User: What is the target, and where does the binder sit on it?

Target sequence: FTNHAFQGKIFVLTGSLEHYTRQSAASLIKERGGKVSDSVSRKTNYVVAGAEPGSKLDKARTLGIPVLNEKEFISLCH

Starting binder: SLSFRERLERFADRFEAAKSENKRDDTYADLVFYMDELGVDVPVDPQEAKKYLLKVIAERLGAEKVLAEELEKVKGKPITKKIFFKILRKILNN

The predicted pose of the binder on its target:
Amino acid sequence: FTNHAFQGKIFVLTGSLEHYTRQSAASLIKERGGKVSDSVSRKTNYVVAGAEPGSKLDKARTLGIPVLNEKEFISLCH
Amino acid sequence: SLSFRERLERFADRFEAAKSENKRDDTYADLVFYMDELGVDVPVDPQEAKKYLLKVIAERLGAEKVLAEELEKVKGKPITKKIFFKILRKILNN
């Protein structure tokens, strides 16, 4: 089974997820061919926002980047 | 309006004053966003991003020798956000 769901996609994680650590969420992304960055930029495809997401959420909105909550993120993992 | 040096000094001040990891994470992310707004092509990989940003900052501030000296002190170690801001402060004090 080869999972390429996130091939060519760049994610930024922000805030605290309920069921995943930042590290385990990053692993889900990488296992599916995606990349994880520390900051939002014009290259970012998705921001995954948990509780208390801070300024990265504001940057995503400014650039028009889709913001996913944890449930939406996990839905994309399938 | 703030100069490039003054803007970076404010990021370094904010990082050093931060009382939580979340605030430190936000400060770094805001600095990266600022550099991206200036047209710097910041690498996606976090370690490459930190190395490249320090290089660009040192070049623009004329502090390449300071950067080389500081990078030698941490050779063989990942550049954490704390290490990044320690080096940034050294560049700014040059």
């Amino acid at each position: 089974f080869t999972n390429h769901a996130f091939q060519g996609k760049i994610f930024v994680l922000t805030g605290s997820l309920e069921h995943y650590t930042r590290q385990s969420a990053a692993s889900l992304i990488k296992e599916r061919g995606g990349k994880v960055s520390d900051s939002v930029s014009r290259k970012t495809n998705y921001v995954v926002a948990g509780a208390e997401p801070g300024s990265k959420l504001d940057k995503a909105r400014t650039l028009g980047i889709p913001v996913l909550n944890e449930k939406e993120f996990i839905s994309l993992c399938h | 309006s703030l100069s490039f040096r003054e803007r970076l000094e404010r990021f370094a001040d904010r990082f050093e004053a931060a009382k939580s990891e979340n605030k430190r994470d936000d400060t770094y992310a805001d600095l990266v966003f600022y550099m991206d707004e200036l047209g710097v092509d910041v690498p996606v990989d976090p370690q490459e991003a930190k190395k490249y940003l320090l290089k660009v900052i040192a070049e623009r501030l004329g502090a390449e020798k300071v950067l080389a000296e500081e990078l030698e002190k941490v050779k063989g170690k990942p550049i954490t956000k704390k290490i990044f801001f320690k080096i940034l402060r050294k560049i700014l004090n040059n």

Model: The target is the BRCT domain of DNA ligase from Protochlamydia amoebophila. The site centres on a strand and loop running from Val36 to Lys43, with Ile10, Arg22 and a helix carrying Ser55, Lys56 and Lys59 nearby. The 94-residue minibinder meets it mainly through its second helix, the following loop and its third helix. All structures and outcomes here are computed predictions, and none comes from an assay.

User: What happens with Asp30→Ser + Asp36→Ser in the binder?

Model: The pair is predicted to weaken binding greatly. Binder Asp30 hydrogen-bonds to target Ser55 and forms a salt bridge with target Lys59, while binder Asp36 pairs with target Arg42. Serine is shorter and uncharged, so it probably serves this basic surface less well. The candidate has no reliable modelled placement, which leaves its new contacts unknown.

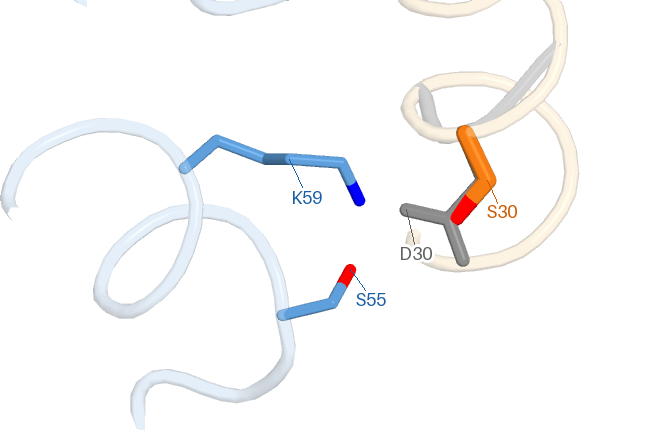
Asp30→Ser overlaid on the earlier pose near target Ser55 and Lys59, with the old side chain gray, the new one orange and target residues blue. In every panel, a dashed line is a polar contact in that particular model; only those that persist from model to model count as bonds in the text.

User: And Val32→Arg + Asp41→Pro + Val44→Lys?

Model: This is expected to hurt badly. In the starting binder, Val32 rests on target Ser39, Asp41 pairs with target Lys43, and Val44 lies against target Ile10 and Lys35. The swaps remove an acid, constrain the loop and bring positive charges toward a lysine-rich patch. Any of these could be responsible.

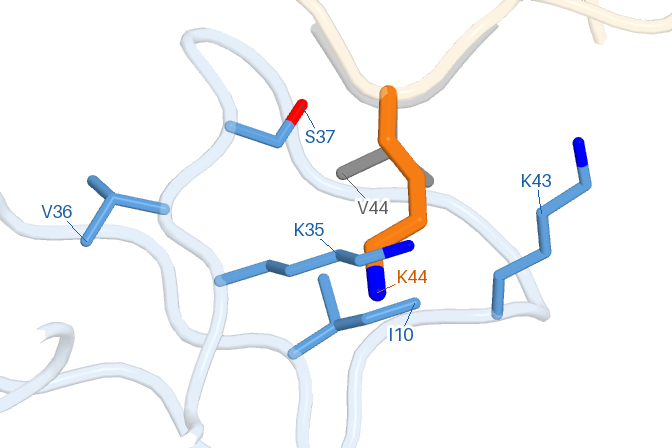
Val44→Lys superimposed on the earlier pose, beside target Ile10, Lys35 and Lys43.

User: How does Asp25→Val + Ala29→Leu + Phe33→Ser fare?

Model: It is predicted to weaken binding sharply. Binder Ala29 nestles against target Ser39 and Lys56, with a backbone hydrogen bond to that serine, so leucine may be too bulky. Binder Phe33 leans on target Lys59 and Leu63, and binder Asp25 only grazes target Arg22. With no dependable model of the new complex, the three effects cannot be separated.

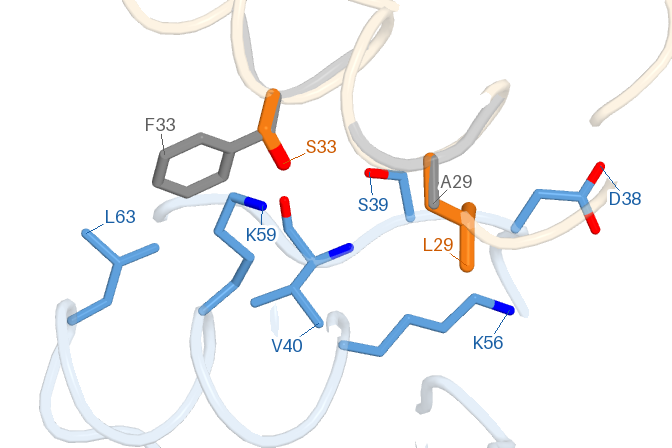
Ala29→Leu + Phe33→Ser on the earlier pose, with target Ser39, Lys56, Lys59 and Leu63.

User: What about Phe33→Asn + Asp36→Ile + Val44→Ala?

Model: The combination is expected to hurt a great deal. It replaces the ring beside target Lys59, removes the acid facing target Arg42 and shrinks the side chain covering target Ile10. Lost charge pairing or lost hydrophobic contact could explain this, but no single swap can be blamed.

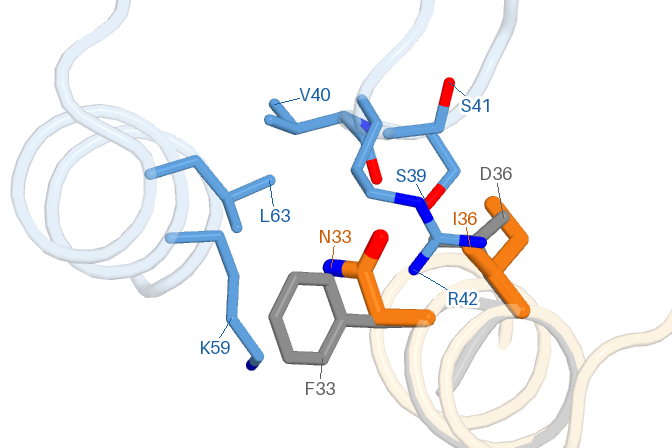
Phe33→Asn + Asp36→Ile on the earlier pose, near target Arg42, Lys59 and Leu63.

User: What does Ala29→Gly + Phe33→Asp do?

Model: It is predicted to weaken binding, so the starting binder remains the best design so far. Glycine lacks the methyl group that sits by target Ser39 and Lys56, and it tends to destabilize helices. Aspartate could in principle pair with target Lys59, but the modelled placement is too uncertain to tell.

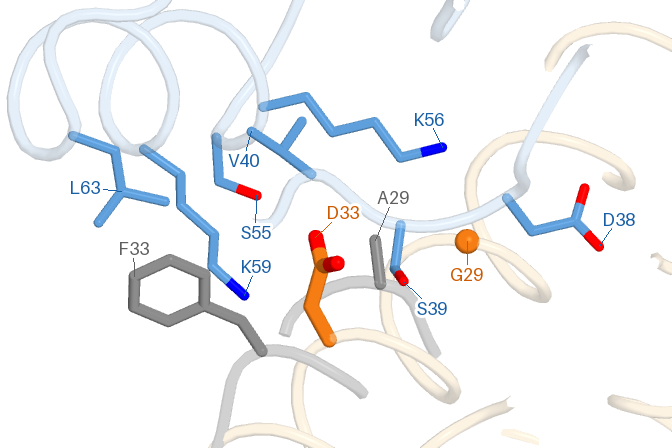
Ala29→Gly + Phe33→Asp with target Ser39, Lys56, Lys59 and Leu63.

User: And Asp41→Lys alone?

Model: That swap is expected to hurt severely. Binder Asp41 forms a salt bridge with target Lys43, and lysine puts a like charge in its place. Since nothing else changes, the loss belongs to this position, most likely because attraction becomes repulsion.

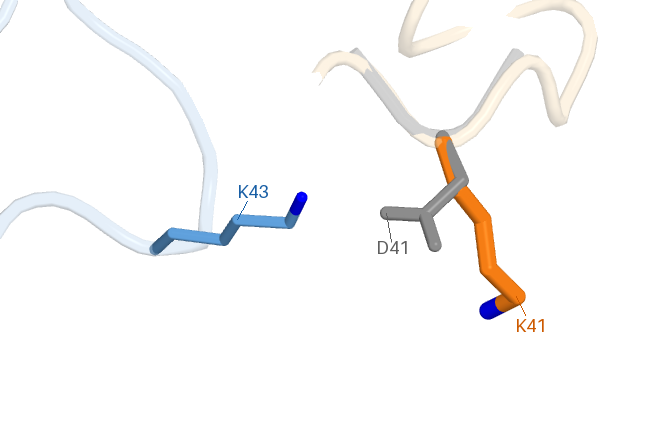
Asp41→Lys beside target Lys43.

User: How about Ala29→Arg + Phe33→Trp + Asp41→Met?

Model: Binding is predicted to weaken greatly. Methionine cannot keep the salt bridge to target Lys43. Arginine brings bulk and positive charge to the alanine's place beside target Lys56, and tryptophan enlarges the ring by target Lys59. Crowding and mismatched charge are plausible causes, though no trustworthy new pose confirms either.

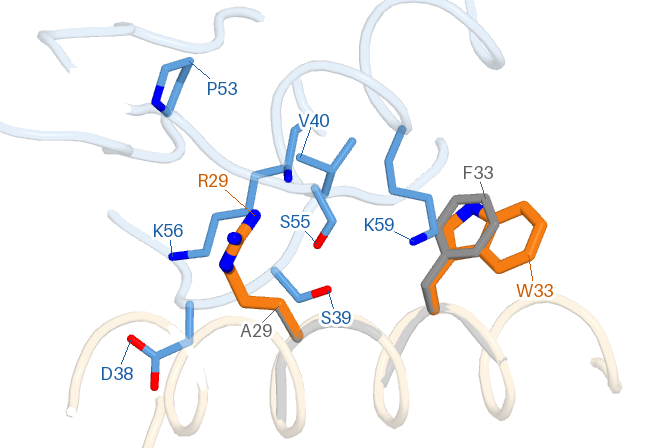
Ala29→Arg + Phe33→Trp overlaid on the earlier pose, with target Ser39, Lys56 and Lys59.

User: What is the prediction for Asp30→Thr + Lys81→His?

Model: This candidate is expected to hurt substantially. Binder Asp30 engages target Ser55 and Lys59, whereas binder Lys81, in the fifth helix, only brushes target Asp38. That makes threonine the likelier cause, being neutral and branched close to the helix backbone, although histidine may contribute.

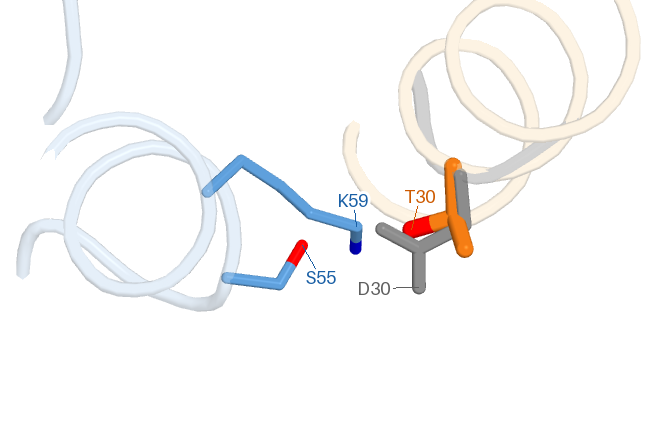
Asp30→Thr on the earlier pose, next to target Ser55 and Lys59.

User: And Asp30→Leu + Asp36→Ala?

Model: These swaps are predicted to weaken binding by a wide margin. Neither new side chain can form hydrogen bonds or salt bridges, so the aspartates' links to target Ser55, Lys59 and Arg42 have no substitute. This face of the helix appears to need polar groups at one or both positions.

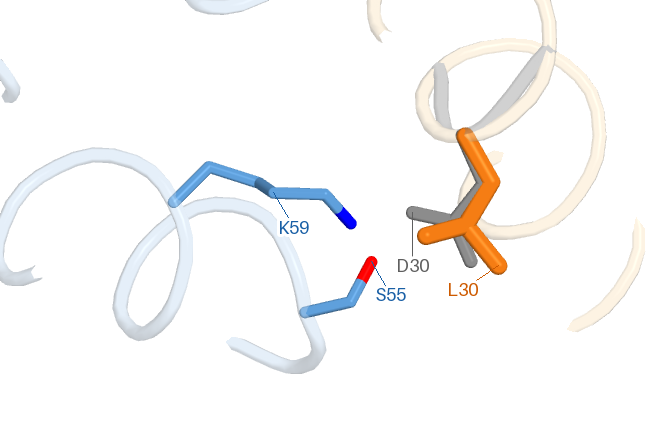
Asp30→Leu superimposed on the earlier pose, with target Ser55 and Lys59.

User: What about Asp26→Arg?

Model: It is expected to hurt badly. Binder Asp26 hydrogen-bonds to the backbone of target Ser55, at the start of a helix. A short, negative acceptor suits the exposed backbone amides at such a spot. Arginine is long, positive and a donor, so it probably cannot fill that role.

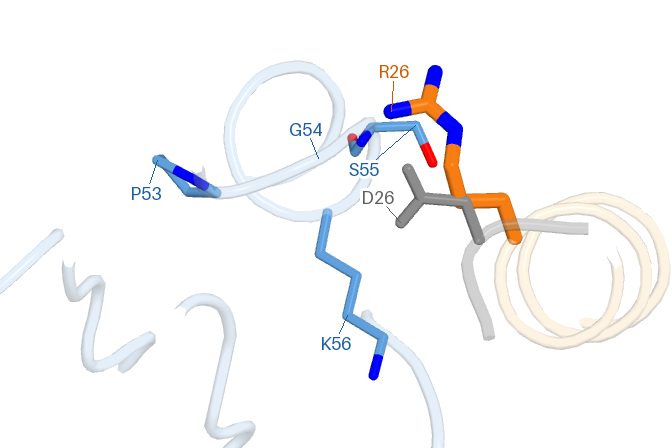
Asp26→Arg near target Gly54, Ser55 and Lys56.

User: And Phe33→Asn alone?

Model: This is predicted to strengthen binding, and it becomes the best design so far. The phenylalanine touches target Lys59 and Leu63, while asparagine keeps only the lysine contact. Elsewhere, binder Asn22 gains a hydrogen bond and binder Asp25 a salt bridge, both to target Arg22, and binder Lys81 settles against target Asp38. Binder Asp30 loses its salt bridge to target Lys59, and binder Val42 its backbone hydrogen bond to target Lys43.

The smaller polar residue may let the helix seat differently. The earlier loss with this swap therefore probably involves its companions, Asp36→Ile and Val44→Ala. Serine and aspartate at position 33 appear only in combinations, so their own effects are unknown.

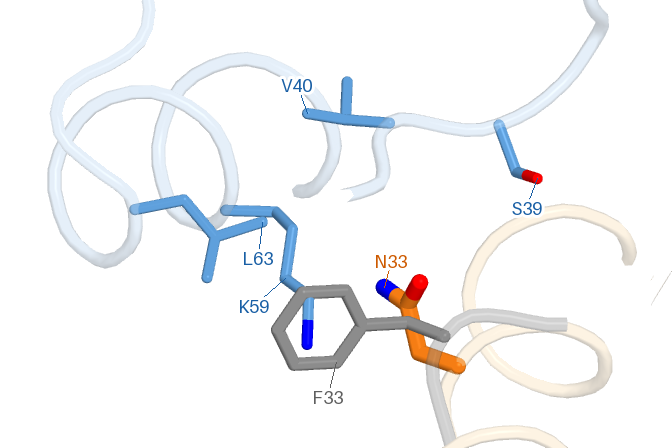
Phe33→Asn with target Ser39, Val40, Lys59 and Leu63.

User: On that design, what does Asp25→Trp + Val44→Thr do?

Model: It is expected to hurt greatly. Binder Asp25 now pairs with target Arg22, a salt bridge that tryptophan cannot make. Binder Val44 rests on target Ile10 and has a backbone hydrogen bond to target Ser37. Threonine has a similar shape but brings a hydroxyl to a greasy contact, so either swap could be costly.

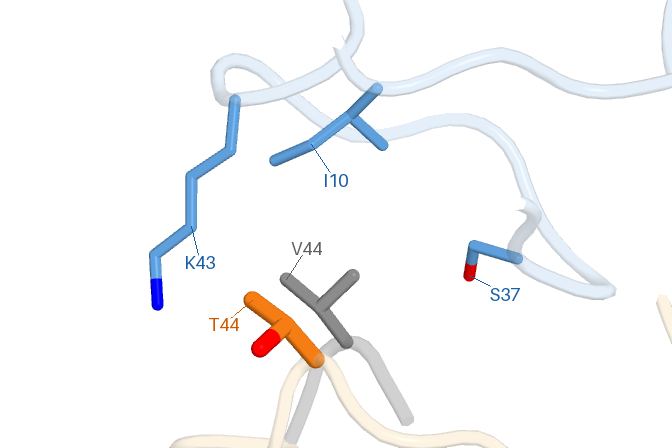
Val44→Thr overlaid on the earlier pose, beside target Ile10, Ser37 and Lys43.

User: How does Phe4→Leu + Asp36→Glu compare?

Model: The pair is expected to help, and both swaps join Asn33 in the best design so far. Binder position 4, in the first helix, has no lasting target contact before or after. Binder Asp36 by now has none either, and the longer glutamate just reaches target Val40 and Ser41. Such light contacts do not explain the gain, though glutamate's greater liking for helices may contribute.

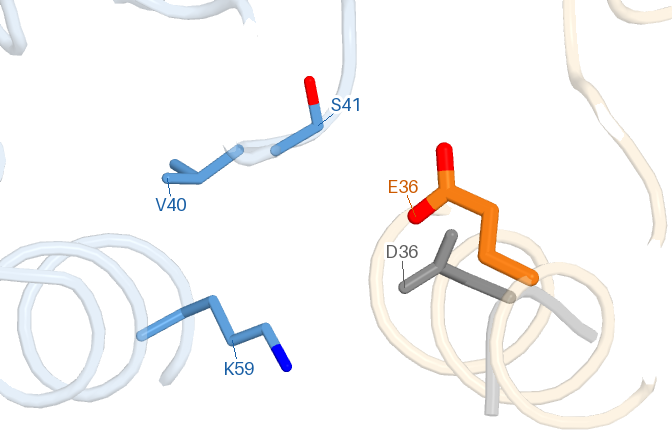
Asp36→Glu near target Val40, Ser41 and Lys59.

User: What about Glu36→Gly + Asp41→Ser?

Model: This is predicted to weaken binding sharply. Serine gives up the charge that pairs with target Lys43, echoing the other losses involving binder Asp41. Glycine removes the side chain that skims target Val40 and Ser41, and may also loosen the helix.

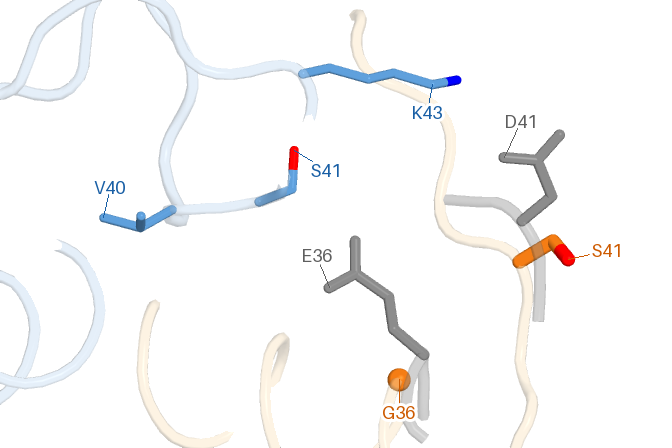
Glu36→Gly + Asp41→Ser with target Val40, Ser41 and Lys43.

User: And Glu36→Lys by itself?

Model: It is expected to hurt severely. The glutamate's faint contact with target Val40 and Ser41 hardly accounts for so large an effect. That target loop also carries Arg42 and Lys43, however, so longer-range attraction may matter. This fits the losses in every candidate lacking an acid at binder position 36.

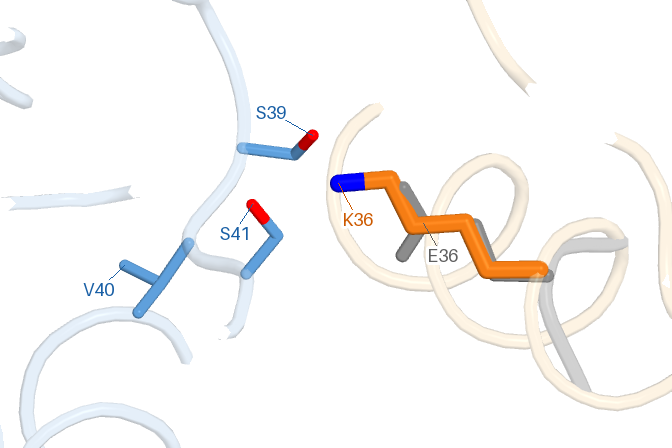
Glu36→Lys on the earlier pose, near target Ser39, Val40 and Ser41.

User: What happens with Val44→Asp + Pro46→Tyr?

Model: Together they are predicted to weaken binding greatly. Aspartate puts a charge where valine covers target Ile10. Binder Pro46, early in the third helix, sits against target Asp38, and tyrosine trades its compact, rigid ring for a much larger side chain. Both may fit poorly, but the new contacts cannot be read reliably.

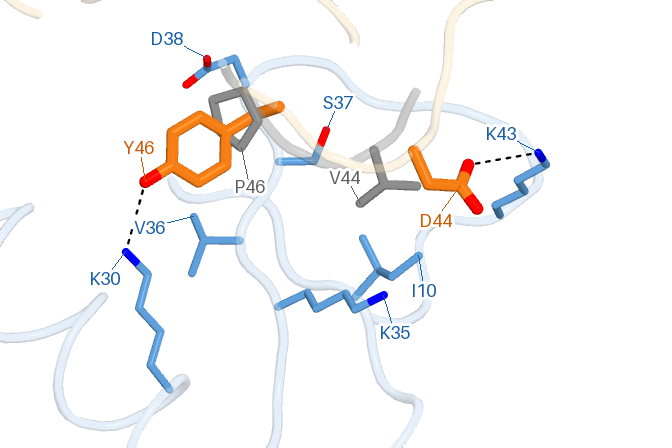
Val44→Asp + Pro46→Tyr with target Ile10, Ser37, Asp38 and Lys43.

User: How about Lys50→Leu + Ala68→Glu + Ile83→Glu?

Model: This candidate is predicted to strengthen binding, and all three swaps enter the best design so far. Leucine gives up binder Lys50's salt bridge to target Asp38, and none of the new residues holds a steady target contact, so the contacts leave the gain unexplained. Extra negative charge might suit the basic site, or the binder's fold might benefit.

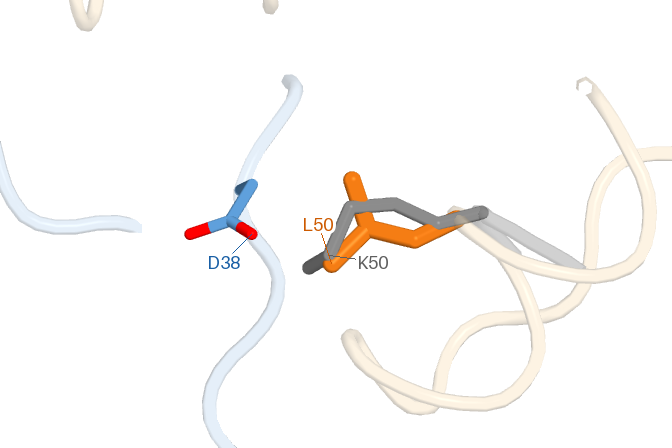
Lys50→Leu beside target Asp38.

User: And Val44→Asp alone on that design?

Model: It is expected to hurt a great deal, so valine stays. The contact with target Ile10 and the backbone hydrogen bond to target Ser37 both disappear. The new aspartate pairs with target Lys43, while binder Asp41 loses its bridge to that same lysine. The swap seems to exchange one salt bridge for another at the cost of the loop's hydrophobic anchor.

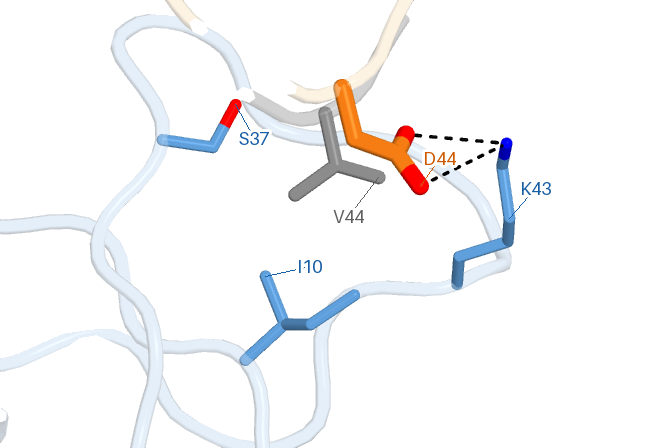
Val44→Asp with target Ile10, Ser37 and Lys43.

User: Which design comes out best overall?

Model: The one carrying Phe4→Leu + Phe33→Asn + Asp36→Glu + Lys50→Leu + Ala68→Glu + Ile83→Glu. It is predicted to bind far better than the start, and its interface is modelled with confidence.

Final binder: SLSLRERLERFADRFEAAKSENKRDDTYADLVNYMEELGVDVPVDPQEALKYLLKVIAERLGAEKVLEEELEKVKGKPITKKEFFKILRKILNN

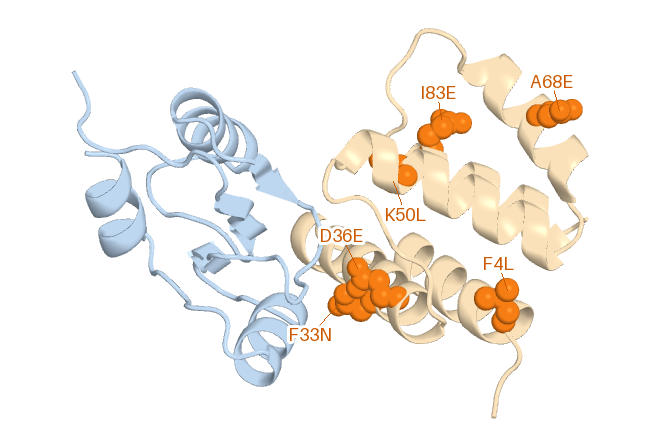
The whole final complex, with the target pale blue, the binder pale orange and side chains that differ from the start as orange spheres.

User: What does this target want from a binder?

Model: The predictions favor a polar, acidic second helix. Binder Asn22 hydrogen-bonds to target Ser16 and Arg22, binder Asp25 pairs with that arginine, and binder Asp26 and Asp30 hydrogen-bond to target Ser55. The binder's compact Ala29 and Val32 lie against target Ser39. At position 33, asparagine is preferred to phenylalanine, and in the final model it touches target Lys59 and hydrogen-bonds to the backbone of target Val40. Binder position 36 favors an acid despite making little contact.

Beyond that helix, the favored binder keeps Asp41 for target Lys43 and a hydrophobic Val44 for target Ile10, with its backbone bonded to target Ser37. Binder Pro46 and Lys81 meet target Asp38, the lysine through a salt bridge.

The clearest things to avoid are positive residues at binder positions 26, 36 and 41, and aspartate at 44. The predictions also disfavor replacing Asp25, Ala29 or Asp30, though that evidence comes only from combined swaps.